Side-chain changes in a nanobody against a DUF86 domain-containing protein

The surface covered by this nanobody is a helical face of a DUF86 domain-containing protein from Pseudomonadota, formed by stretches near the two ends of the target chain. It mixes hydrophobic side chains with charged and polar ones. All structures and effects described here are computational predictions, and none has been confirmed by experiment.

Target sequence: MARKVDHTLHDILEAIERVESVTSGKTLAEFEASWQLRYIVQRAIEIISEASRRIPAELQAAHPEIPWRKVMAIGNVLRHEYHGLSDKVIWGVVIDELPKLKIAIAAIASMLEK

Starting nanobody: QVKLEESGGGLVQAGRSLRLSCAASEHDPRISVKGWFRQAPGKERESVAVISVGGGVTSYADSVKGRFTISRDNAKKTLYLQMNSLKPEDTAVYYCAAINTKRLGLSSWGQGTQVTVSS

Residues are numbered sequentially along each chain, without an antibody numbering scheme. At the start, binder V33 in CDR1 and V50, V57 and S59 in CDR2 gather around target I103. Framework residues F37 and W109 lie against target S110, while CDR3 reaches target L13, E17 and E113. Changes are always in the binder, and each mutant is built on and compared with the running best, initially the starting design.

The first mutant combines V33F in CDR1 with I51V in CDR2, and predicted binding is much weaker. V33 had rested against target I103 and A106, whereas I51 only grazed I103. The mutant has no reliable placement on the target. A phenyl ring may be too large for the space that valine fills, although the two changes cannot be separated.

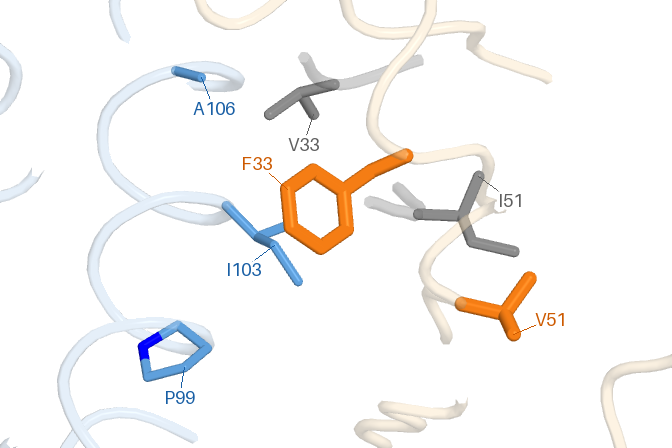
V33F and I51V near target P99, I103 and A106, with old side chains in gray, new ones in orange and target residues in blue. The close-ups each come from a single predicted structure, whose polar contacts are dashed; only those that persist from model to model count as bonds in the text.

With V57A and S59A, both in CDR2, predicted affinity falls sharply. V57 had covered target P99, K100 and I103, and S59 also met I103. No dependable binding mode remains, plausibly because trimming both side chains removes too much cover from this largely nonpolar patch.

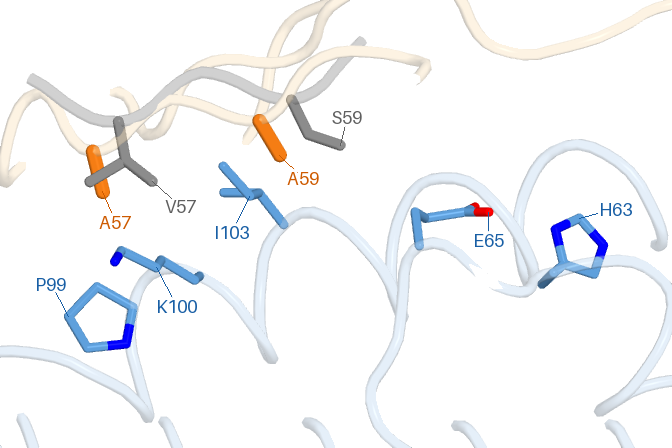
V57A and S59A beside target H63, E65, P99, K100 and I103.

Pairing V33I with T58A in CDR2 is expected to hurt. The binder shifts, so that residue 33 trades target I103 and A106 for L13 and K102, and residue 58 loses its faint touch on I103. Binder S47 picks up I103, but V57 leaves target P99 and K100. The longer isoleucine may be nudging the binder into a poorer fit.

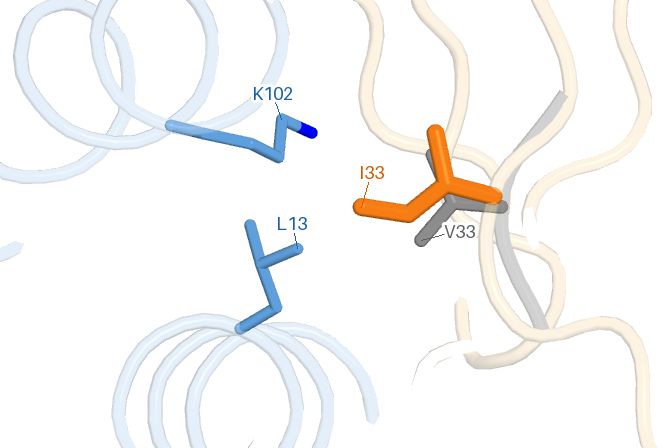
V33I with target L13 and K102, the old binder superimposed on the new pose.

V33K together with the CDR3 changes T101F, L104S and S107H makes predicted binding far weaker, with no credible pose. T101 had hydrogen-bonded to target E17, S107 had done so to E113, and L104 had lain against target L9, H10, L13 and A109. Phenylalanine cannot keep the E17 bond, and lysine brings a charge to the nonpolar I103 and A106, so several causes are possible.

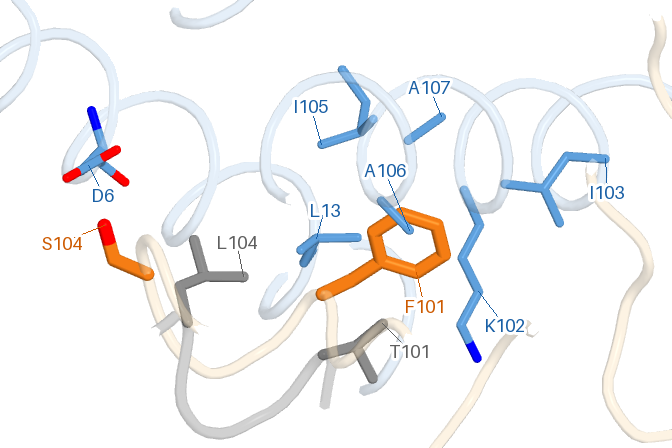
T101F and L104S, overlaid on the earlier pose, among target D6, L13, K102, I103, I105, A106 and A107.

For R30S in CDR1 with R103N in CDR3, predicted affinity rises, and this mutant becomes the running best. Neither position holds a lasting contact with the target before or after. The pair removes two long, positively charged side chains, but direct contacts do not explain the gain.

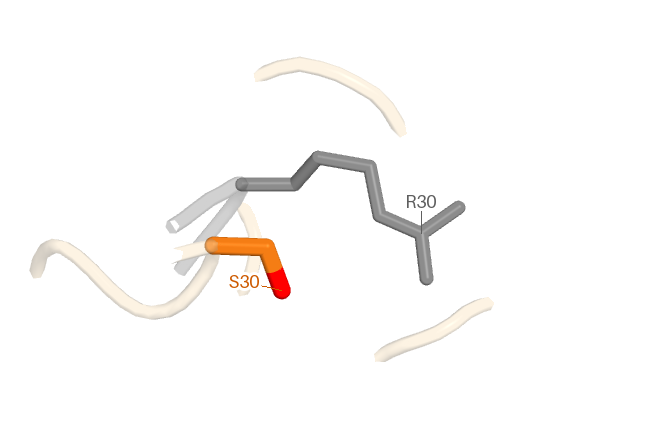
R30S, with no target residue close enough to be drawn.

The set T58L, S59F, L104W and G105K is expected to hurt badly. In the running best, T58 and S59 border target I103, L104 now sits against target A109, S110 and E113, and G105 just reaches E113. Every replacement is larger, so crowding in CDR2 or CDR3 could be why the mutant finds no convincing pose.

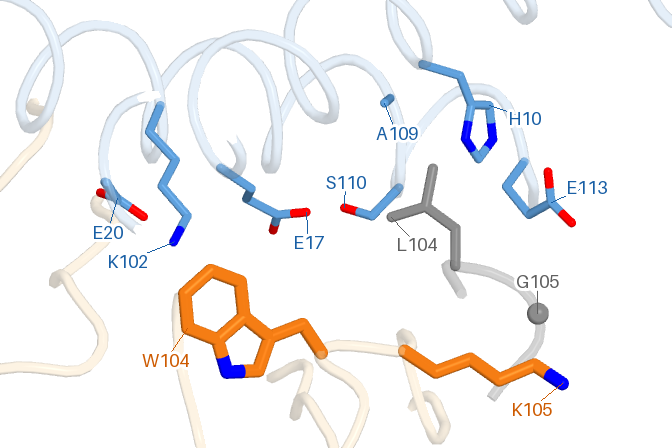
L104W and G105K, overlaid on the earlier pose, with target H10, E17, E20, K102, A109, S110 and E113.

Predicted binding is much weaker when S52A in CDR2 accompanies T101K, and the binder's position becomes uncertain. S52 had only skimmed target I103, whereas T101 had bonded to target E17 and leaned on target K102. Lysine could in principle pair with E17, but it is much longer than threonine and would lie near another positive charge.

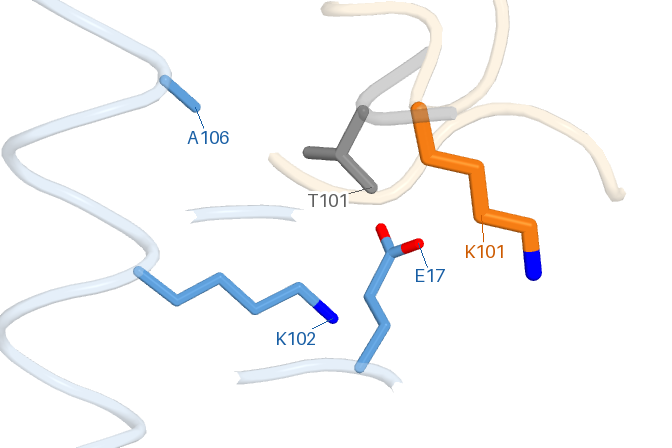
T101K near target E17, K102 and A106.

T58S with T101V leaves predicted affinity about the same, and the running best stands. Serine keeps the marginal contact with target I103. Valine gives up the hydrogen bond to target E17 but nestles against L13, E17 and K102. Since valine and threonine have nearly the same shape, fit may matter more at binder position 101 than the hydroxyl does.

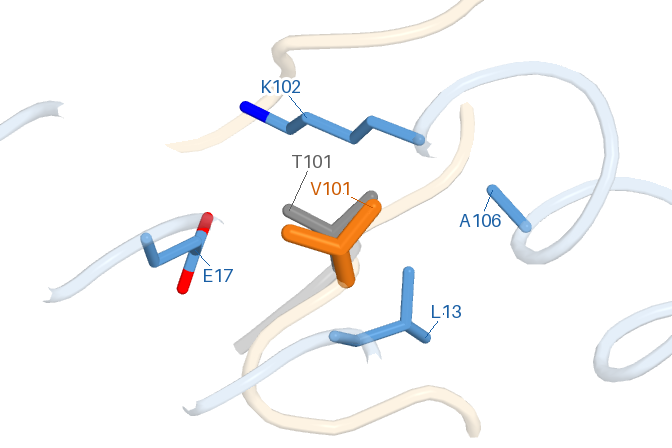
T101V with target L13, E17, K102 and A106.

Predicted affinity falls steeply with T58G, S59Y, I99K and T101D, which yield no trustworthy complex. I99, in CDR3, had packed against target A106 and S110, a poor setting for a charged lysine. Aspartate at 101 would face the like-charged target E17, and tyrosine adds bulk where S59 met I103. Any of these could contribute.

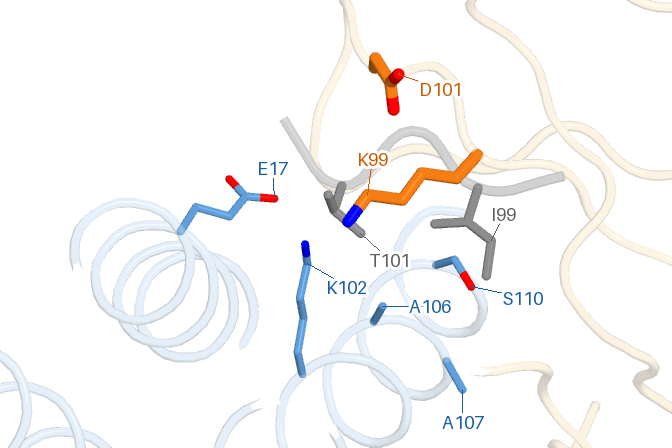
I99K and T101D, overlaid on the earlier pose, near target E17, K102, A106, A107 and S110.

A mutant carrying S59Y, I99R, T101Y and L104Y also has far weaker predicted binding and no settled pose. Large side chains replace smaller ones facing target I103, A106, E17 and A109, respectively. The flank of a helix may offer too little room for them, though no single change can be blamed.

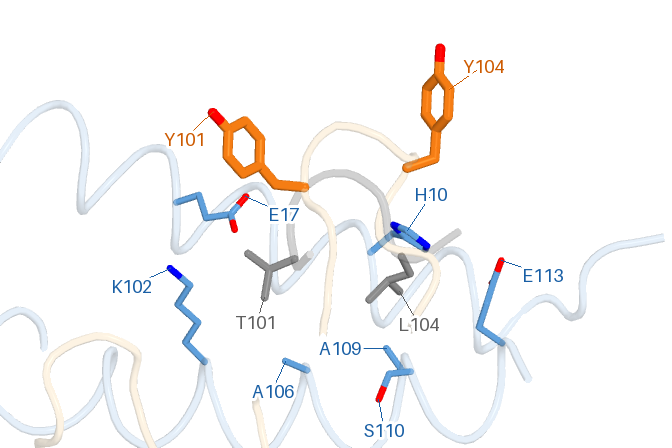
L104Y and T101Y, overlaid on the earlier pose, with target H10, E17, K102, A106, A109, S110 and E113.

Combining S52Y with T101K is expected to hurt greatly. Tyrosine replaces a serine at the edge of target I103, lysine again displaces the threonine bonded to E17, and no reliable pose emerges. The similar result with either alanine or tyrosine at 52 casts suspicion on the shared T101K, which is not tested alone.

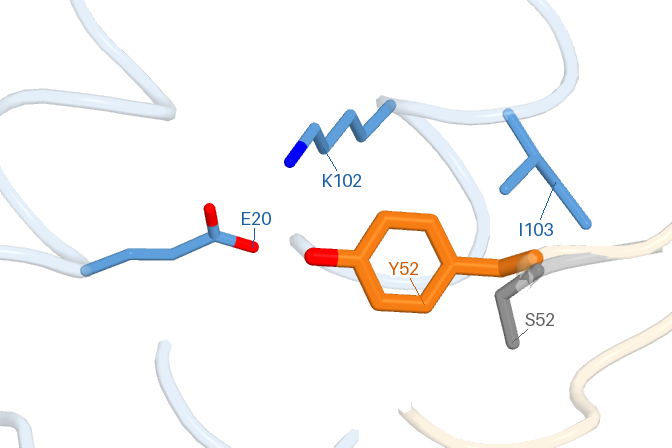
S52Y, overlaid on the earlier pose, beside target E20, K102 and I103.

With V57Y and T58F, predicted binding is much weaker. Two aromatic rings replace the compact valine on target P99, K100 and I103 and the threonine next to it, and the binder can no longer be placed with confidence. Together with the alanine mutant, this suggests a preference for intermediate size at 57.

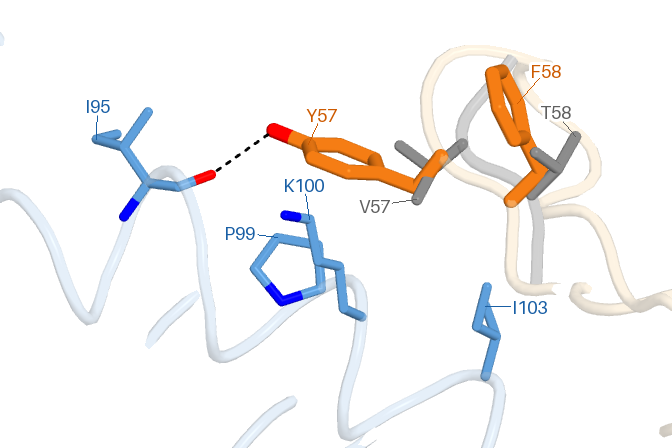
V57Y and T58F near target I95, P99, K100 and I103.

The CDR3 pair L106K and S107N is expected to help, and it is carried forward into the running best. Neither old residue had a persistent contact in the preceding design. Now the backbones of both hydrogen-bond to target E113, and N107 also packs against E113 and bonds to target S110. Elsewhere, binder S32 gains a bond to target K102, while I99 loses touch with S110. The added polar contacts probably secure the end of the target helix.

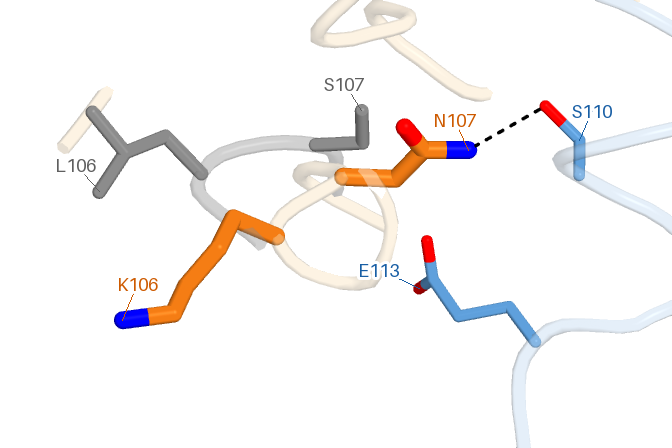
S107N and L106K with target S110 and E113.

Predicted affinity falls with V57P and N107T. Proline still covers target P99, K100 and I103, and threonine still bonds to S110 and E113. However, the backbone bonds from binder 106 and 107 to E113 disappear, as do the packing of 107 against it and the bond from S32 to target K102. The cost may lie in these subtler losses.

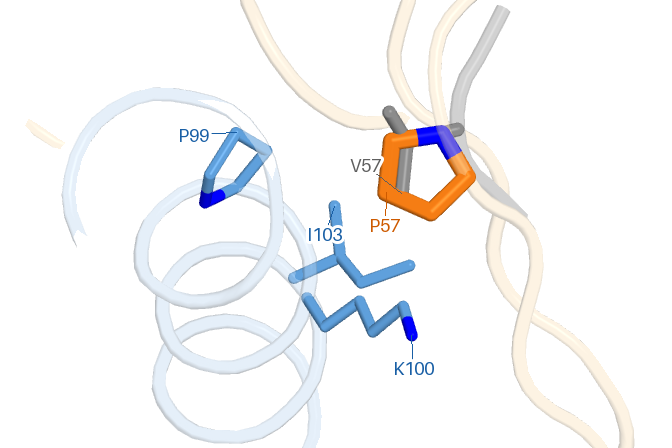
V57P against target P99, K100 and I103.

S52D, G55T and V57T in CDR2, joined by L104N, make predicted binding stronger and give a new running best. D52 forms a salt bridge with target K102, despite lying near the like-charged E20. T57 keeps target P99 and I103 but releases K100, T55 makes no stable contact, and N104 abandons the leucine's contacts with target D6, L9, H10 and A109. Binder S32 gains a bond to target E17 and the N100 backbone one to H10, while the K106 backbone bond is lost. The salt bridge is a likely contributor, but the four changes share the credit.

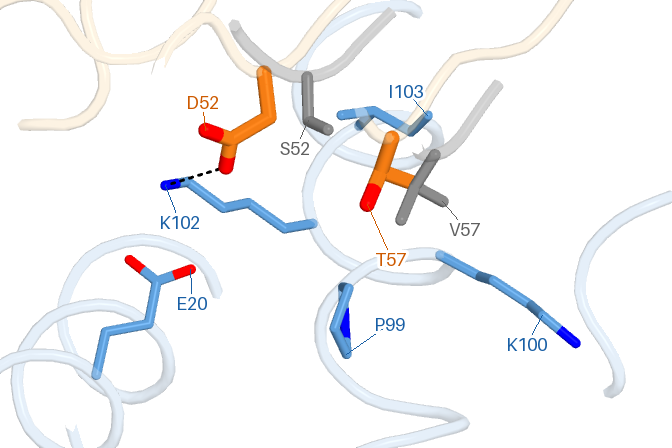
V57T and S52D with target E20, P99, K100, K102 and I103.

After the CDR3 changes N100R and T101N, predicted affinity falls sharply. R100 lacks the backbone bond to target H10, and N101 still bonds to E17 but no longer reaches L13. Binder S32 also loses its bonds to target E17 and K102. Keeping one bond to E17 appears insufficient when the surrounding network comes apart.

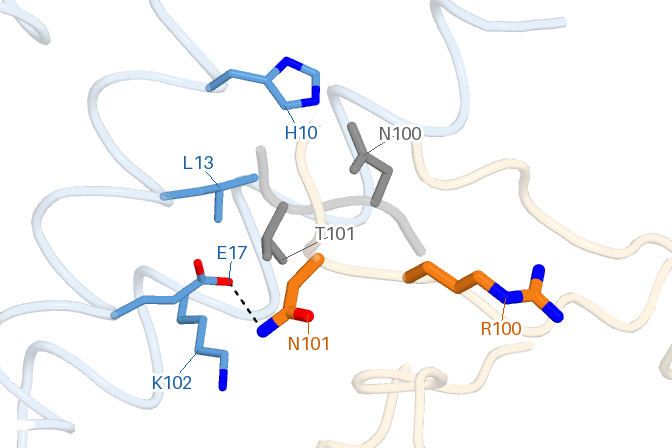
T101N and N100R near target H10, L13, E17 and K102.

The combination V33I, T57V, N100D and T101V is expected to hurt. I33 adds target I103 and A106 to its contact with K102, and V57 regains K100. Yet D100 loses the bond to target H10, V101 cannot bond to E17, and both S32 bonds vanish. The extra packing seems not to repay the combined loss of hydrogen bonds.

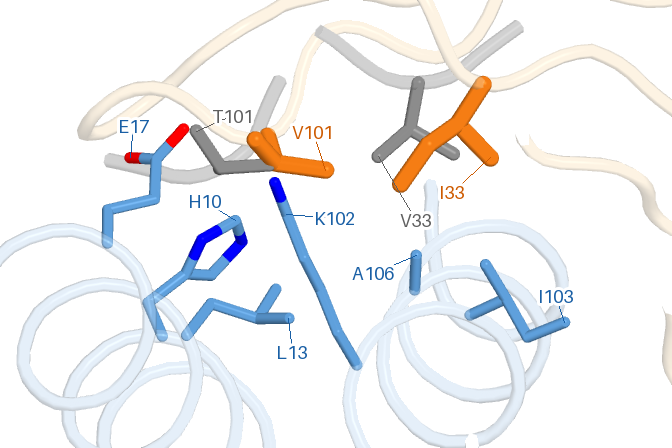
T101V and V33I among target H10, L13, E17, K102, I103 and A106.

With V50I and T58S in CDR2, predicted binding is essentially unchanged, and neither is kept. Isoleucine holds target I103 and extends to A107, while residue 58 still only brushes I103. These positions appear to tolerate conservative changes.

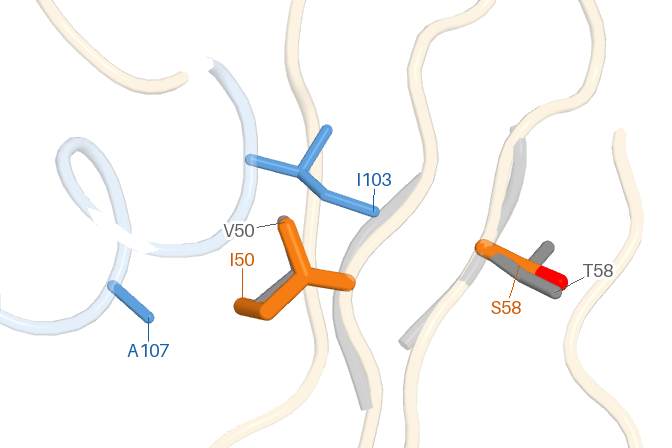
V50I and T58S with target I103 and A107.

The best design overall carries R30S, S52D, G55T, V57T, R103N, L104N, L106K and S107N. Its predicted binding is far stronger than that of the starting nanobody, and its interface is modelled with confidence.

Final nanobody: QVKLEESGGGLVQAGRSLRLSCAASEHDPSISVKGWFRQAPGKERESVAVIDVGTGTTSYADSVKGRFTISRDNAKKTLYLQMNSLKPEDTAVYYCAAINTKNNGKNSWGQGTQVTVSS

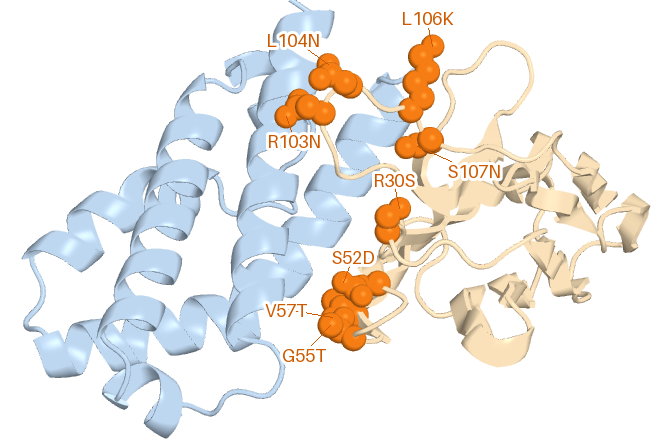
The whole final complex, with the target in pale blue, the binder in pale orange and side chains that differ from the start as orange spheres.

On this target, the predictions favor compact side chains over the helical core of the site, surrounded by polar partners. Binder V50, T57 and S59 cover target I103, with T57 also on P99. Binder V33 meets target K102, I99 meets A106, and framework F37 and S47 lie on M111. Position 101, against target L13 and E17, suits a small branched residue, threonine or in one setting valine.

Around this core, the predictions favor an acidic residue at binder 52 for target K102 and a serine at 32 bridging target K102 and E17. In CDR3, binder K102 forms a salt bridge with target E17 and the N100 backbone bonds to H10. N103, without contacts when introduced, now bonds to target H7, D11 and E14. At the other end, binder N107, R45 and W109 provide hydrogen bonds to target S110 and E113.

The predictions disfavor aromatic residues at binder 33, 57, 58, 59 and 101, positive charges at 99, charges of either sign at 101, trimming 57 and 59 together, and replacing N100 with a charged residue. Because every mutant contains several changes, these preferences are inferences from combinations.